# Designing a nanobody against ADP-ribosylation factor-like protein 2

The target is ADP-ribosylation factor-like protein 2: MGLLTILKKMKQKEREVRLLMLGLDNAGKTTILKKFNGEDINTISPTLGFNIKTLEHRGFKLNMWDVGGQKSLRSYWRNYFESTDGLIWVVDSADRARLQDCAQELSGLLLEERLAGATLLVFANKQDLPGALSKDAIKEAMELDNIKTHHWCIQGCSAVTGENLLTGIDWLLDDISSRIFTAD

The starting nanobody, numbered sequentially along its chain, is: DVQLVESGGGLVHPGGSLRLSCAASGRTFSISAMGWFRQAPGKDREFVAAIFRITGSTYYADSVQGRFTISRDNDKNSVYLQMNSLKPEDTAVYYCAALSRRSTSFTPEDMEYWGRGTQVTVSS

Here is the predicted structure of the unmutated complex.
């Protein structure tokens, strides 16, 4: 039993999970974080750095990192990769024009060694907006079925209404927990 | 390679109660959530309730919130639906279903495994 396996068992016992939330600017990451924390979401400014919240859900302690997604900030994303159990990739479902860029950024993240073994949850956000692409259309456009290196799931959601946010988190926690139990 | 078997359906008077059971067998470690759908004659299958295996979080359709309670026994790979204050509109075939590892939506399209269903009839 190696050191990594021992550390994973200790982490599982404490039920502490580190979640990294990334996405292009204006994808709705900060709105999602505030919705989980019960904060007012009517005025959201661009995230120029990062926000950290510790949330409790069903006995899990979630350390959620919301990191700014403007192009000039993306080179700093690597500062947050270490010890990430789950990657939450937030997609603006109404921003068809940048969907290809969104797919390219995600593809780059999945090649990162420090994110190896992390579970991926894709939030197809802004489903409350007219003209938003369905989760299936986004899955196809971003070619998510080609991902073989990470457990992944896509969930359509709305940060504004809160719809389907918790079901996504529950899936993510279930997969992270089951993966730790089955680790070699 | 997962099999789901429902039981507990039957005939009940309005205001009555009924408890449905669903036992999963096979490669059950591949299941993240289990739940119930129902289909009334001439209608589409609709979501009723679901529970996640590890977090234990429960989700309910608006039409059953407060009347139905879903629970689980992970040692038996089983889920239960306690249905109280039953109404004639609850009459349907109730299907146990298990969520695909690739989805978090509780829609018929996202369920990977289905039981064969059990009839619940609520009538005077």
């Amino acid at each position: 039993m190696g050191l990594l396996t021992i550390l994973k068992k200790m982490k599982q016992k404490e039920r502490e999970v580190r979640l990294l939330m990334l996405g292009l600017d204006n994808a709705g990451k900060t709105t999602i974080l505030k919705k989980f924390n019960g904060e007012d979401i009517n005025t959201i400014s661009p995230t120029l750095g990062f926000n950290i919240k510790t949330l409790e859900h069903r006995g899990f302690k979630l350390n959620m990192w919301d990191v700014g997604g403007q192009k000039s900030l993306r080179s700093y994303w690597r500062n947050y990769f270490e010890s990430t159990d789950g990657l939450i990739w937030v997609v603006d479902s109404a921003d068809r024009a940048r969907l290809q860029d969104c797919a390219q950024e995600l593809s780059g993240l999945l090649l990162e060694e420090r994110l190896a073994g992390a579970t991926l949850l894709v939030f197809a956000n802004k489903q409350d907006l007219p003209g938003a692409l369905s989760k299936d259309a986004i899955k196809e456009a971003m070619e998510l079925d080609n991902i073989k290196t990470h457990h992944w799931c896509i969930q359509g959601c709305s940060a504004v209404t809160g719809e389907n946010l918790l079901t996504g988190i529950d899936w993510l926690l279930d997969d992270i927990s089951s993966r730790i139990f089955t680790a070699d | 390679d997962v099999q789901l078997v429902e039981s507990g359906g039957g005939l009940v008077h309005p205001g009555g109660s009924l408890r449905l059971s669903c036992a999963a067998s096979g490669r059950t470690f591949s299941i993240s959530a289990m739940g119930w759908f129902r289909q009334a004659p001439g209608k589409d299958r609709e979501f009723v309730a679901a529970i996640f295996r590890i977090t234990g979080s429960t989700y309910y359709a608006d039409s059953v919130q407060g009347r139905f309670t879903i629970s689980r026994d992970n040692d038996k790979n089983s889920v239960y639906l306690q249905m109280n204050s039953l109404k004639p509109e609850d009459t349907a075939v109730y299907y146990c279903a298990a969520l695909s590892r690739r989805s978090t939506s509780f829609t018929p399209e996202d369920m990977e495994y289905w039981g064969r269903g059990t009839q619940v009839t609520v009538s005077s």

Every structure and binding outcome here is a computed prediction, with no experiment behind it.

## The contacts around target D170 and D174

We begin with Y59T/R101M. In CDR2, Y59 hydrogen-bonds to the target's D170 and the backbone of L166 and T167; in CDR3, R101 forms a salt bridge with target D174. The variant ranks far lower than the starting design, with no reliable binding pose. Threonine's shorter reach or methionine's lack of charge could be responsible.

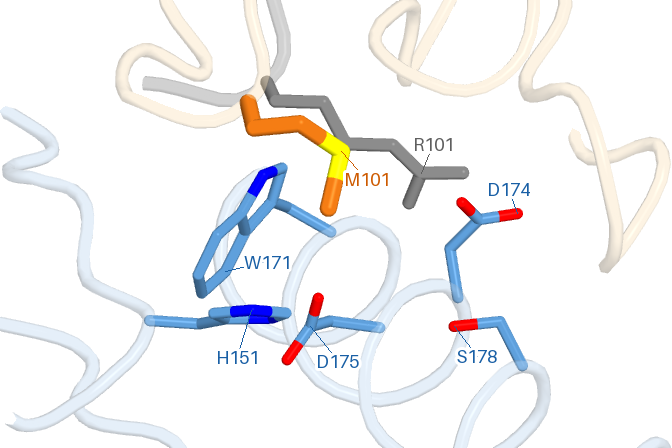
R101M near target W171 and D174, with the old side chain gray, the new one orange and target residues blue. Dashes in these pictures mark polar contacts in a single prediction; the text counts only contacts that most of the models share.

Next comes T55R/Y59W/S105H. Binder T55 and Y59 both hydrogen-bond to target D170, and S105 to target K135. This design underperforms badly in silico and cannot be placed with confidence. All the new side chains are larger, so crowding is plausible.

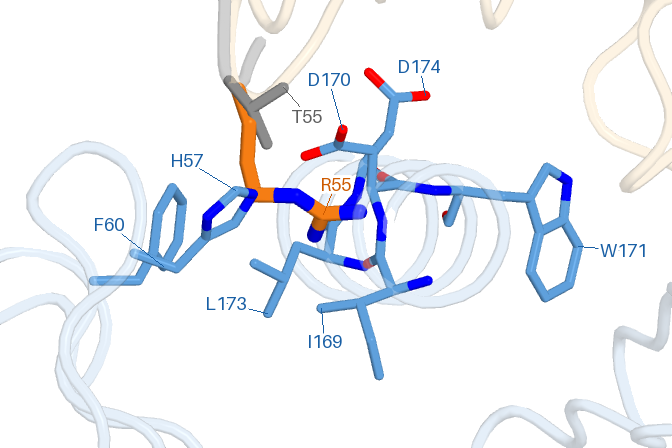
T55R overlaid on the parent's pose, near target F60, D170 and L173.

Round three is I54D alone. This CDR2 isoleucine rests against target F60, D174 and S177, its backbone bonded to D174. The result is far inferior by the score, and its pose is uncertain. Aspartate probably sacrifices nonpolar contact while putting a negative charge beside acidic D174.

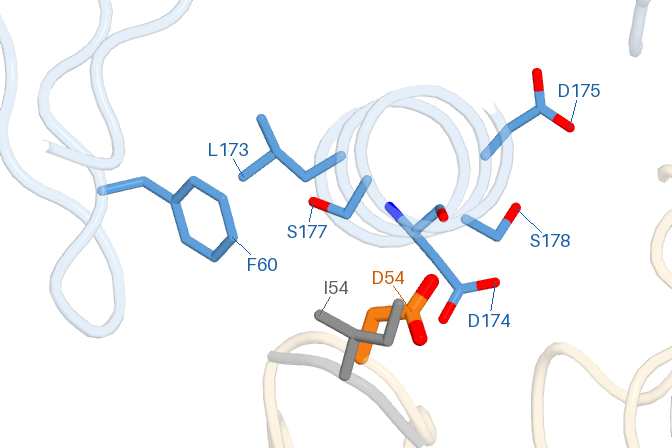
I54D overlaid on the parent's pose, near target F60, D174 and S177.

Now consider T55I/S105G. Besides bonding to target D170, T55 leans on R58 and L173, while S105 bonds to target K135. The pair ranks far higher and becomes the parent. I55 nestles against target F60, D170, L173 and D174, with a backbone hydrogen bond to D174. G105 makes little contact, and binder T104's backbone picks up K135. Covering the hydrophobic F60 and L173 may be worth more than threonine's hydrogen bond, although glycine could share the credit.

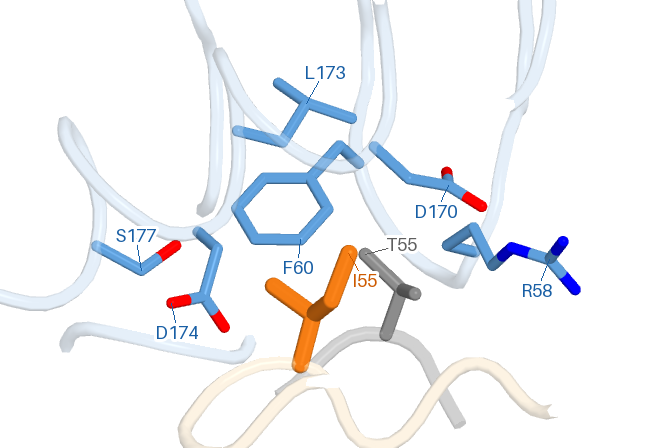
T55I among target F60, D170, L173 and D174.

## CDR3 and the edges of the target's helix

Round five combines T104V/G105R. Binder T104 lies against target C153, Q155 and W171 and hydrogen-bonds to Q155, while G105 only grazes the surface. The variant greatly underperforms the parent in silico, yielding no trustworthy pose. A long, positive arginine may be unwelcome near target K135, but valine is also a suspect.

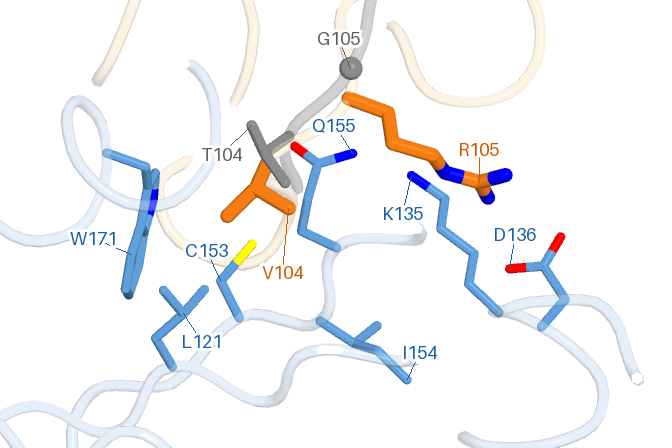
T104V/G105R overlaid on the parent's pose, near target K135, Q155 and W171.

The replacements in I54V/R101K are conservative. I54 now touches target D174, S177 and S178, and R101 still pairs with D174. The design ranks lower. V54 keeps the same partners, but K101 trades the salt bridge for a hydrogen bond to target S178. That trade, or valine's smaller surface, may explain the decline.

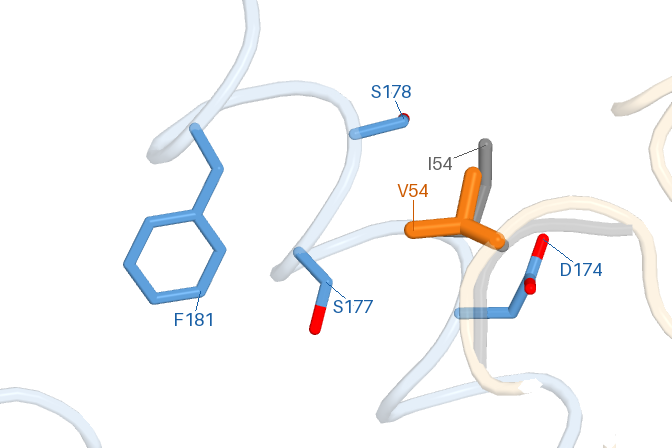
I54V beside target D174, S177 and S178.

Round seven takes T104V by itself, removing the hydroxyl that bonds to target Q155. It is about level by the score, so the parent stays. Valine, similar in shape to threonine, loses that bond but keeps the other contacts. The hydroxyl seems dispensable, which points to R105 as the likelier problem in round five.

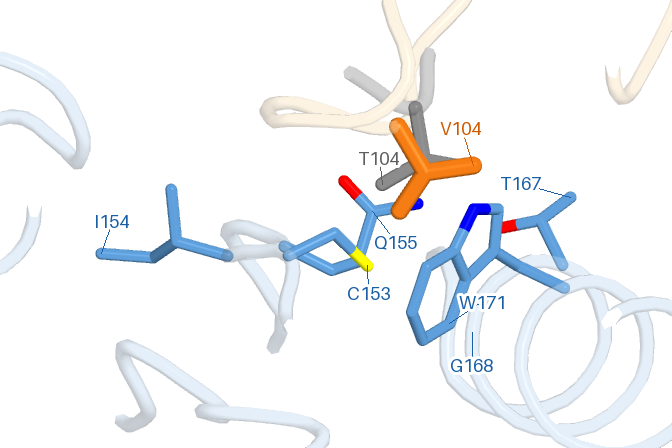
T104V beside target C153, Q155 and W171.

Then we have R101P/S103Y/G105S. R101 holds its salt bridge to target D174 and a backbone bond to W171; S103 and G105 merely brush the target. This combination outperforms the parent in silico and is carried forward.

P101 gives up arginine's bonds, but Y103 stretches along target K135 and I154 and hydrogen-bonds to D136 and K139. S105 bonds to K135 as T104 lets go of it. Meanwhile the unchanged binder R102 gains hydrogen bonds to the backbone of target W152 and I154, the latter through its own backbone. Proline may steady the loop against this strand while tyrosine extends the interface, though their contributions are not separated.

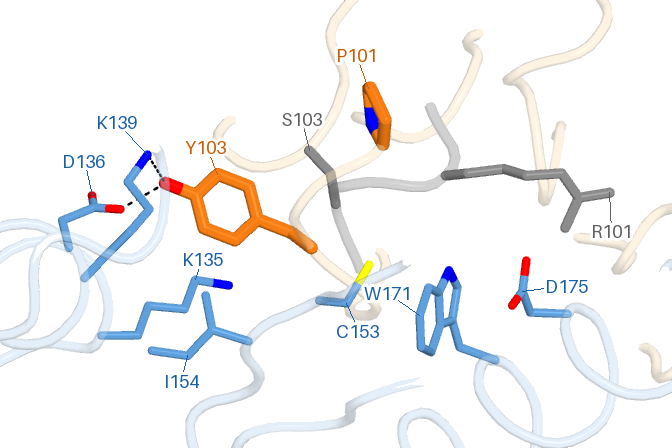
S103Y and R101P near target K135, D136, K139, I154 and W171.

## Between the target's strand and helices

Round nine is S57A/Y103P. Binder S57 hydrogen-bonds to target R58 and D170, and Y103 reaches D136 and K139. The variant is much inferior by the score. A57 stays in contact but loses its hydrogen bonds, P103 touches only target W171, and binder R102's backbone links to the strand disappear. Lost polar contacts and a distorted loop could both contribute.

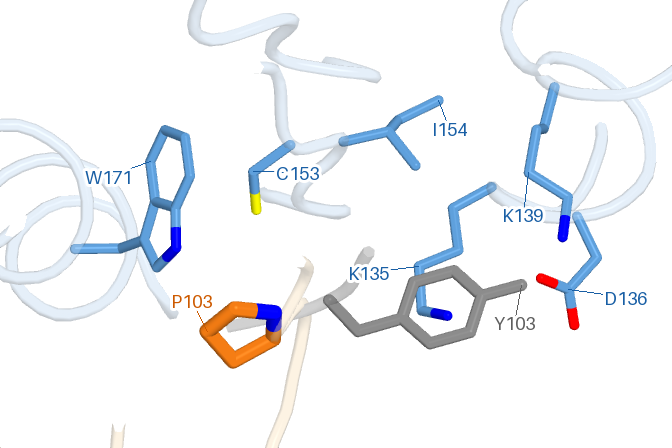
Y103P with target K135, D136, K139, I154 and W171.

With I55F/Y103N, we change the isoleucine covering target F60 and L173 and the tyrosine lying along K135 and I154. The design ranks far lower, and no dependable pose emerges. Phenylalanine may be too bulky for its site, or asparagine too short to take over tyrosine's role.

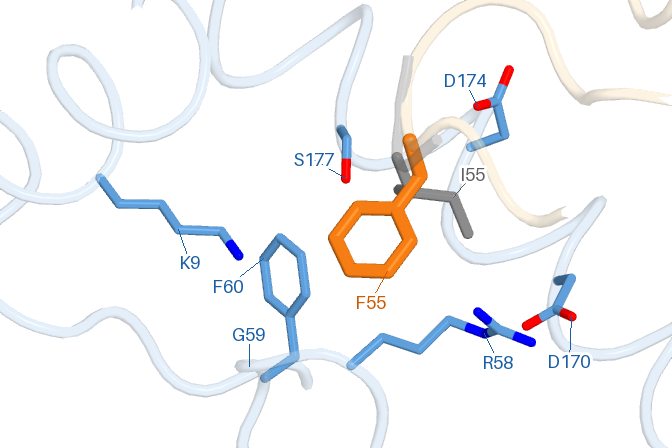
I55F near target F60, D170 and D174.

R102F replaces an arginine that lies against target W152 and bonds to the strand's backbone. It underperforms severely in silico, leaving the binding geometry unresolved. Phenylalanine could in principle stack with tryptophan, but its side chain cannot donate a hydrogen bond, which arginine's probably supplies to the W152 backbone.

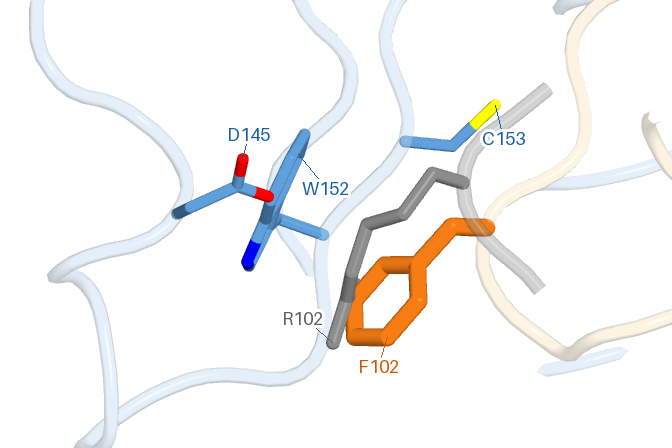
R102F near target D145, W152 and C153.

Round twelve brings S57D/Y59W/Y103R. S57 and Y59 both bond to target D170, and Y103 bonds to D136 and K139. The variant ranks far below the parent, without a credible pose. Aspartate may repel D170, tryptophan lacks tyrosine's hydroxyl, and arginine would sit near the target's lysines.

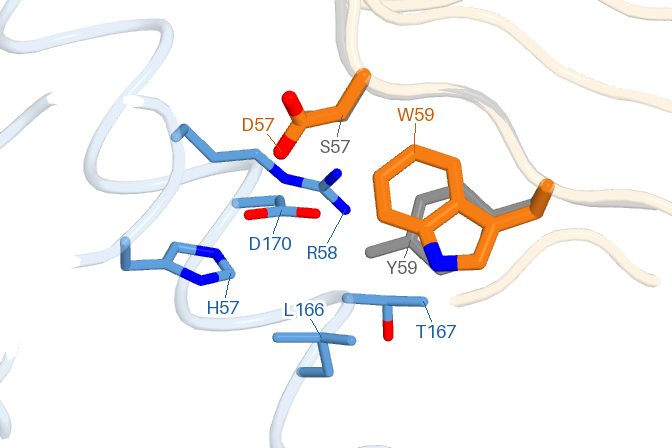
Y59W and S57D overlaid on the parent's pose, near target R58, T167 and D170.

## The surface around target W171

In S32G/P101R, both old residues are peripheral: S32 of CDR1 skims target W171 and D174, and P101 skims W152 and C153. By the score, the result is far inferior. G32 still makes little contact, while R101 forms salt bridges with target D174 and D175. However, R102 loses its bond to target W152, and Y103 loses D136 and I154. The salt bridges may come at the expense of CDR3's fit, though glycine's effect is unknown.

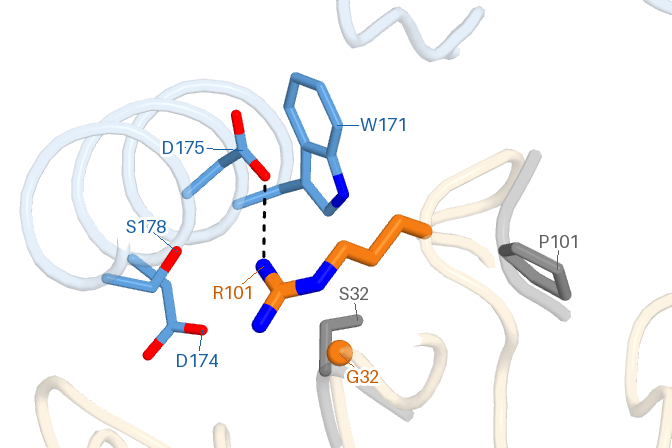
P101R and S32G near target W171, D174 and D175.

Next is F52A/D110Q. Binder F52 covers target D170, W171 and D174, and D110 forms a salt bridge with target K135. The pair underperforms by a wide margin in silico and has no convincing pose. Losing either the aromatic surface or the charge pairing could account for this.

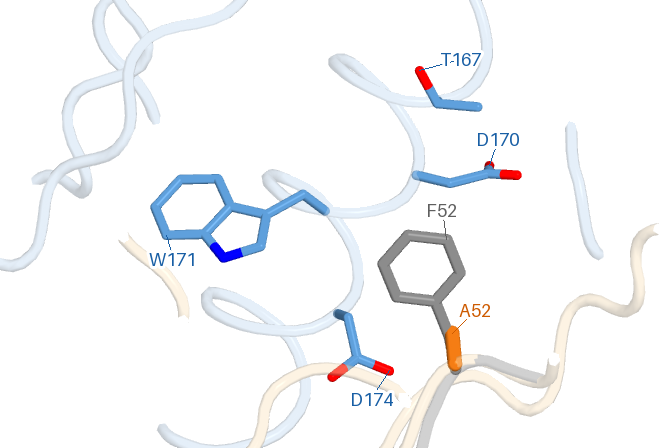
F52A overlaid on the parent's pose, near target D170, W171 and D174.

Round fifteen revisits T104V, now in the altered CDR3. Here T104 contacts target C153, G168 and W171 and bonds to Q155. The variant ranks higher and becomes the parent. V104 fits against C153, Q155, T167 and W171. This largely nonpolar setting may favor a methyl group over a hydroxyl. The contacts do not settle why the same replacement was neutral earlier, but the surrounding loop appears to matter.

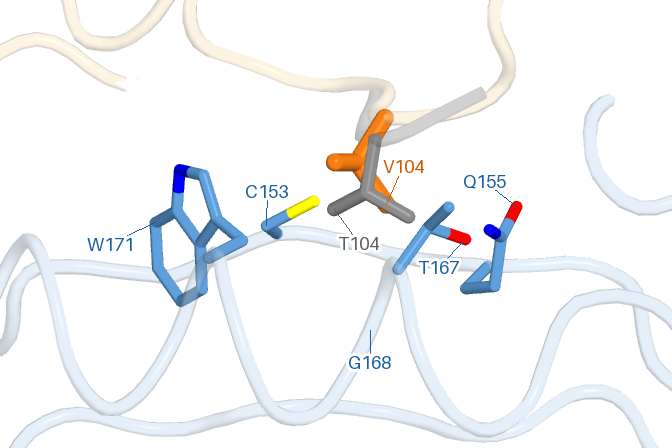
T104V among target C153, Q155, T167 and W171.

Round sixteen is F52L/S57E. F52 spreads over the target's helix at W171, and S57 bonds to target R58 and D170. The design is far inferior by the score and cannot be positioned reliably. Leucine offers less surface than the ring, and glutamate, although it could pair with R58, risks repelling D170.

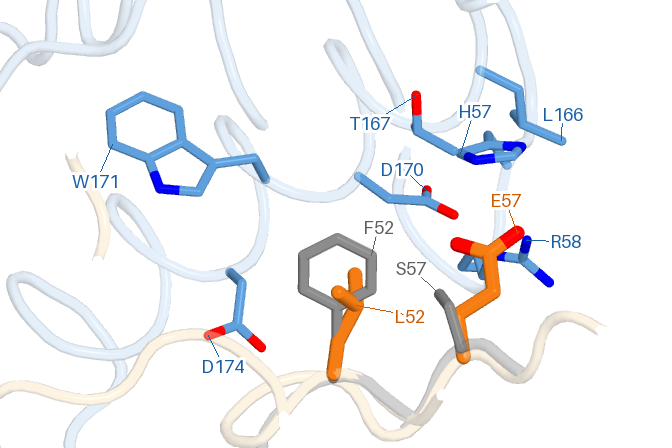
F52L/S57E overlaid on the parent's pose, near target R58, D170 and W171.

## What the target wants

The best design comes from round fifteen and carries T55I/R101P/S103Y/T104V, with position 105 back to serine. It ranks far higher than the start and has a confidently predicted interface.

Its sequence is: DVQLVESGGGLVHPGGSLRLSCAASGRTFSISAMGWFRQAPGKDREFVAAIFRIIGSTYYADSVQGRFTISRDNDKNSVYLQMNSLKPEDTAVYYCAALSPRYVSFTPEDMEYWGRGTQVTVSS

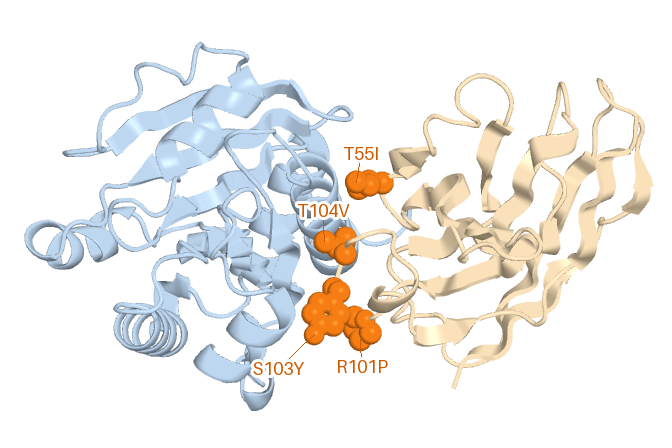
The final complex, with the target pale blue, the binder pale orange and side chains that differ from the start as orange spheres.

In CDR2, the predictions favor nonpolar side chains along the target's helix: aromatic F52 over W171, I54 beside D174 and S177, and I55 against F60 and L173. Target D170 is best met by the neutral hydroxyls of binder S57 and Y59.

In CDR3, they favor P101 followed by R102, which bonds to the target's strand at W152 and I154. Y103 provides a long, polar-tipped ring reaching target D136 and K139, and V104 a compact nonpolar group against C153 and W171. A small S105 and an acidic D110 engage target K135.

The clearest things to avoid, each tested alone, are aspartate at binder position 54 and phenylalanine at 102. Combined replacements also caution against acids at 57, bulky residues at 55 or 105, and giving up F52, Y59 or Y103. Even a salt bridge from position 101 is not favored in these predictions when CDR3's hold on the strand loosens with it.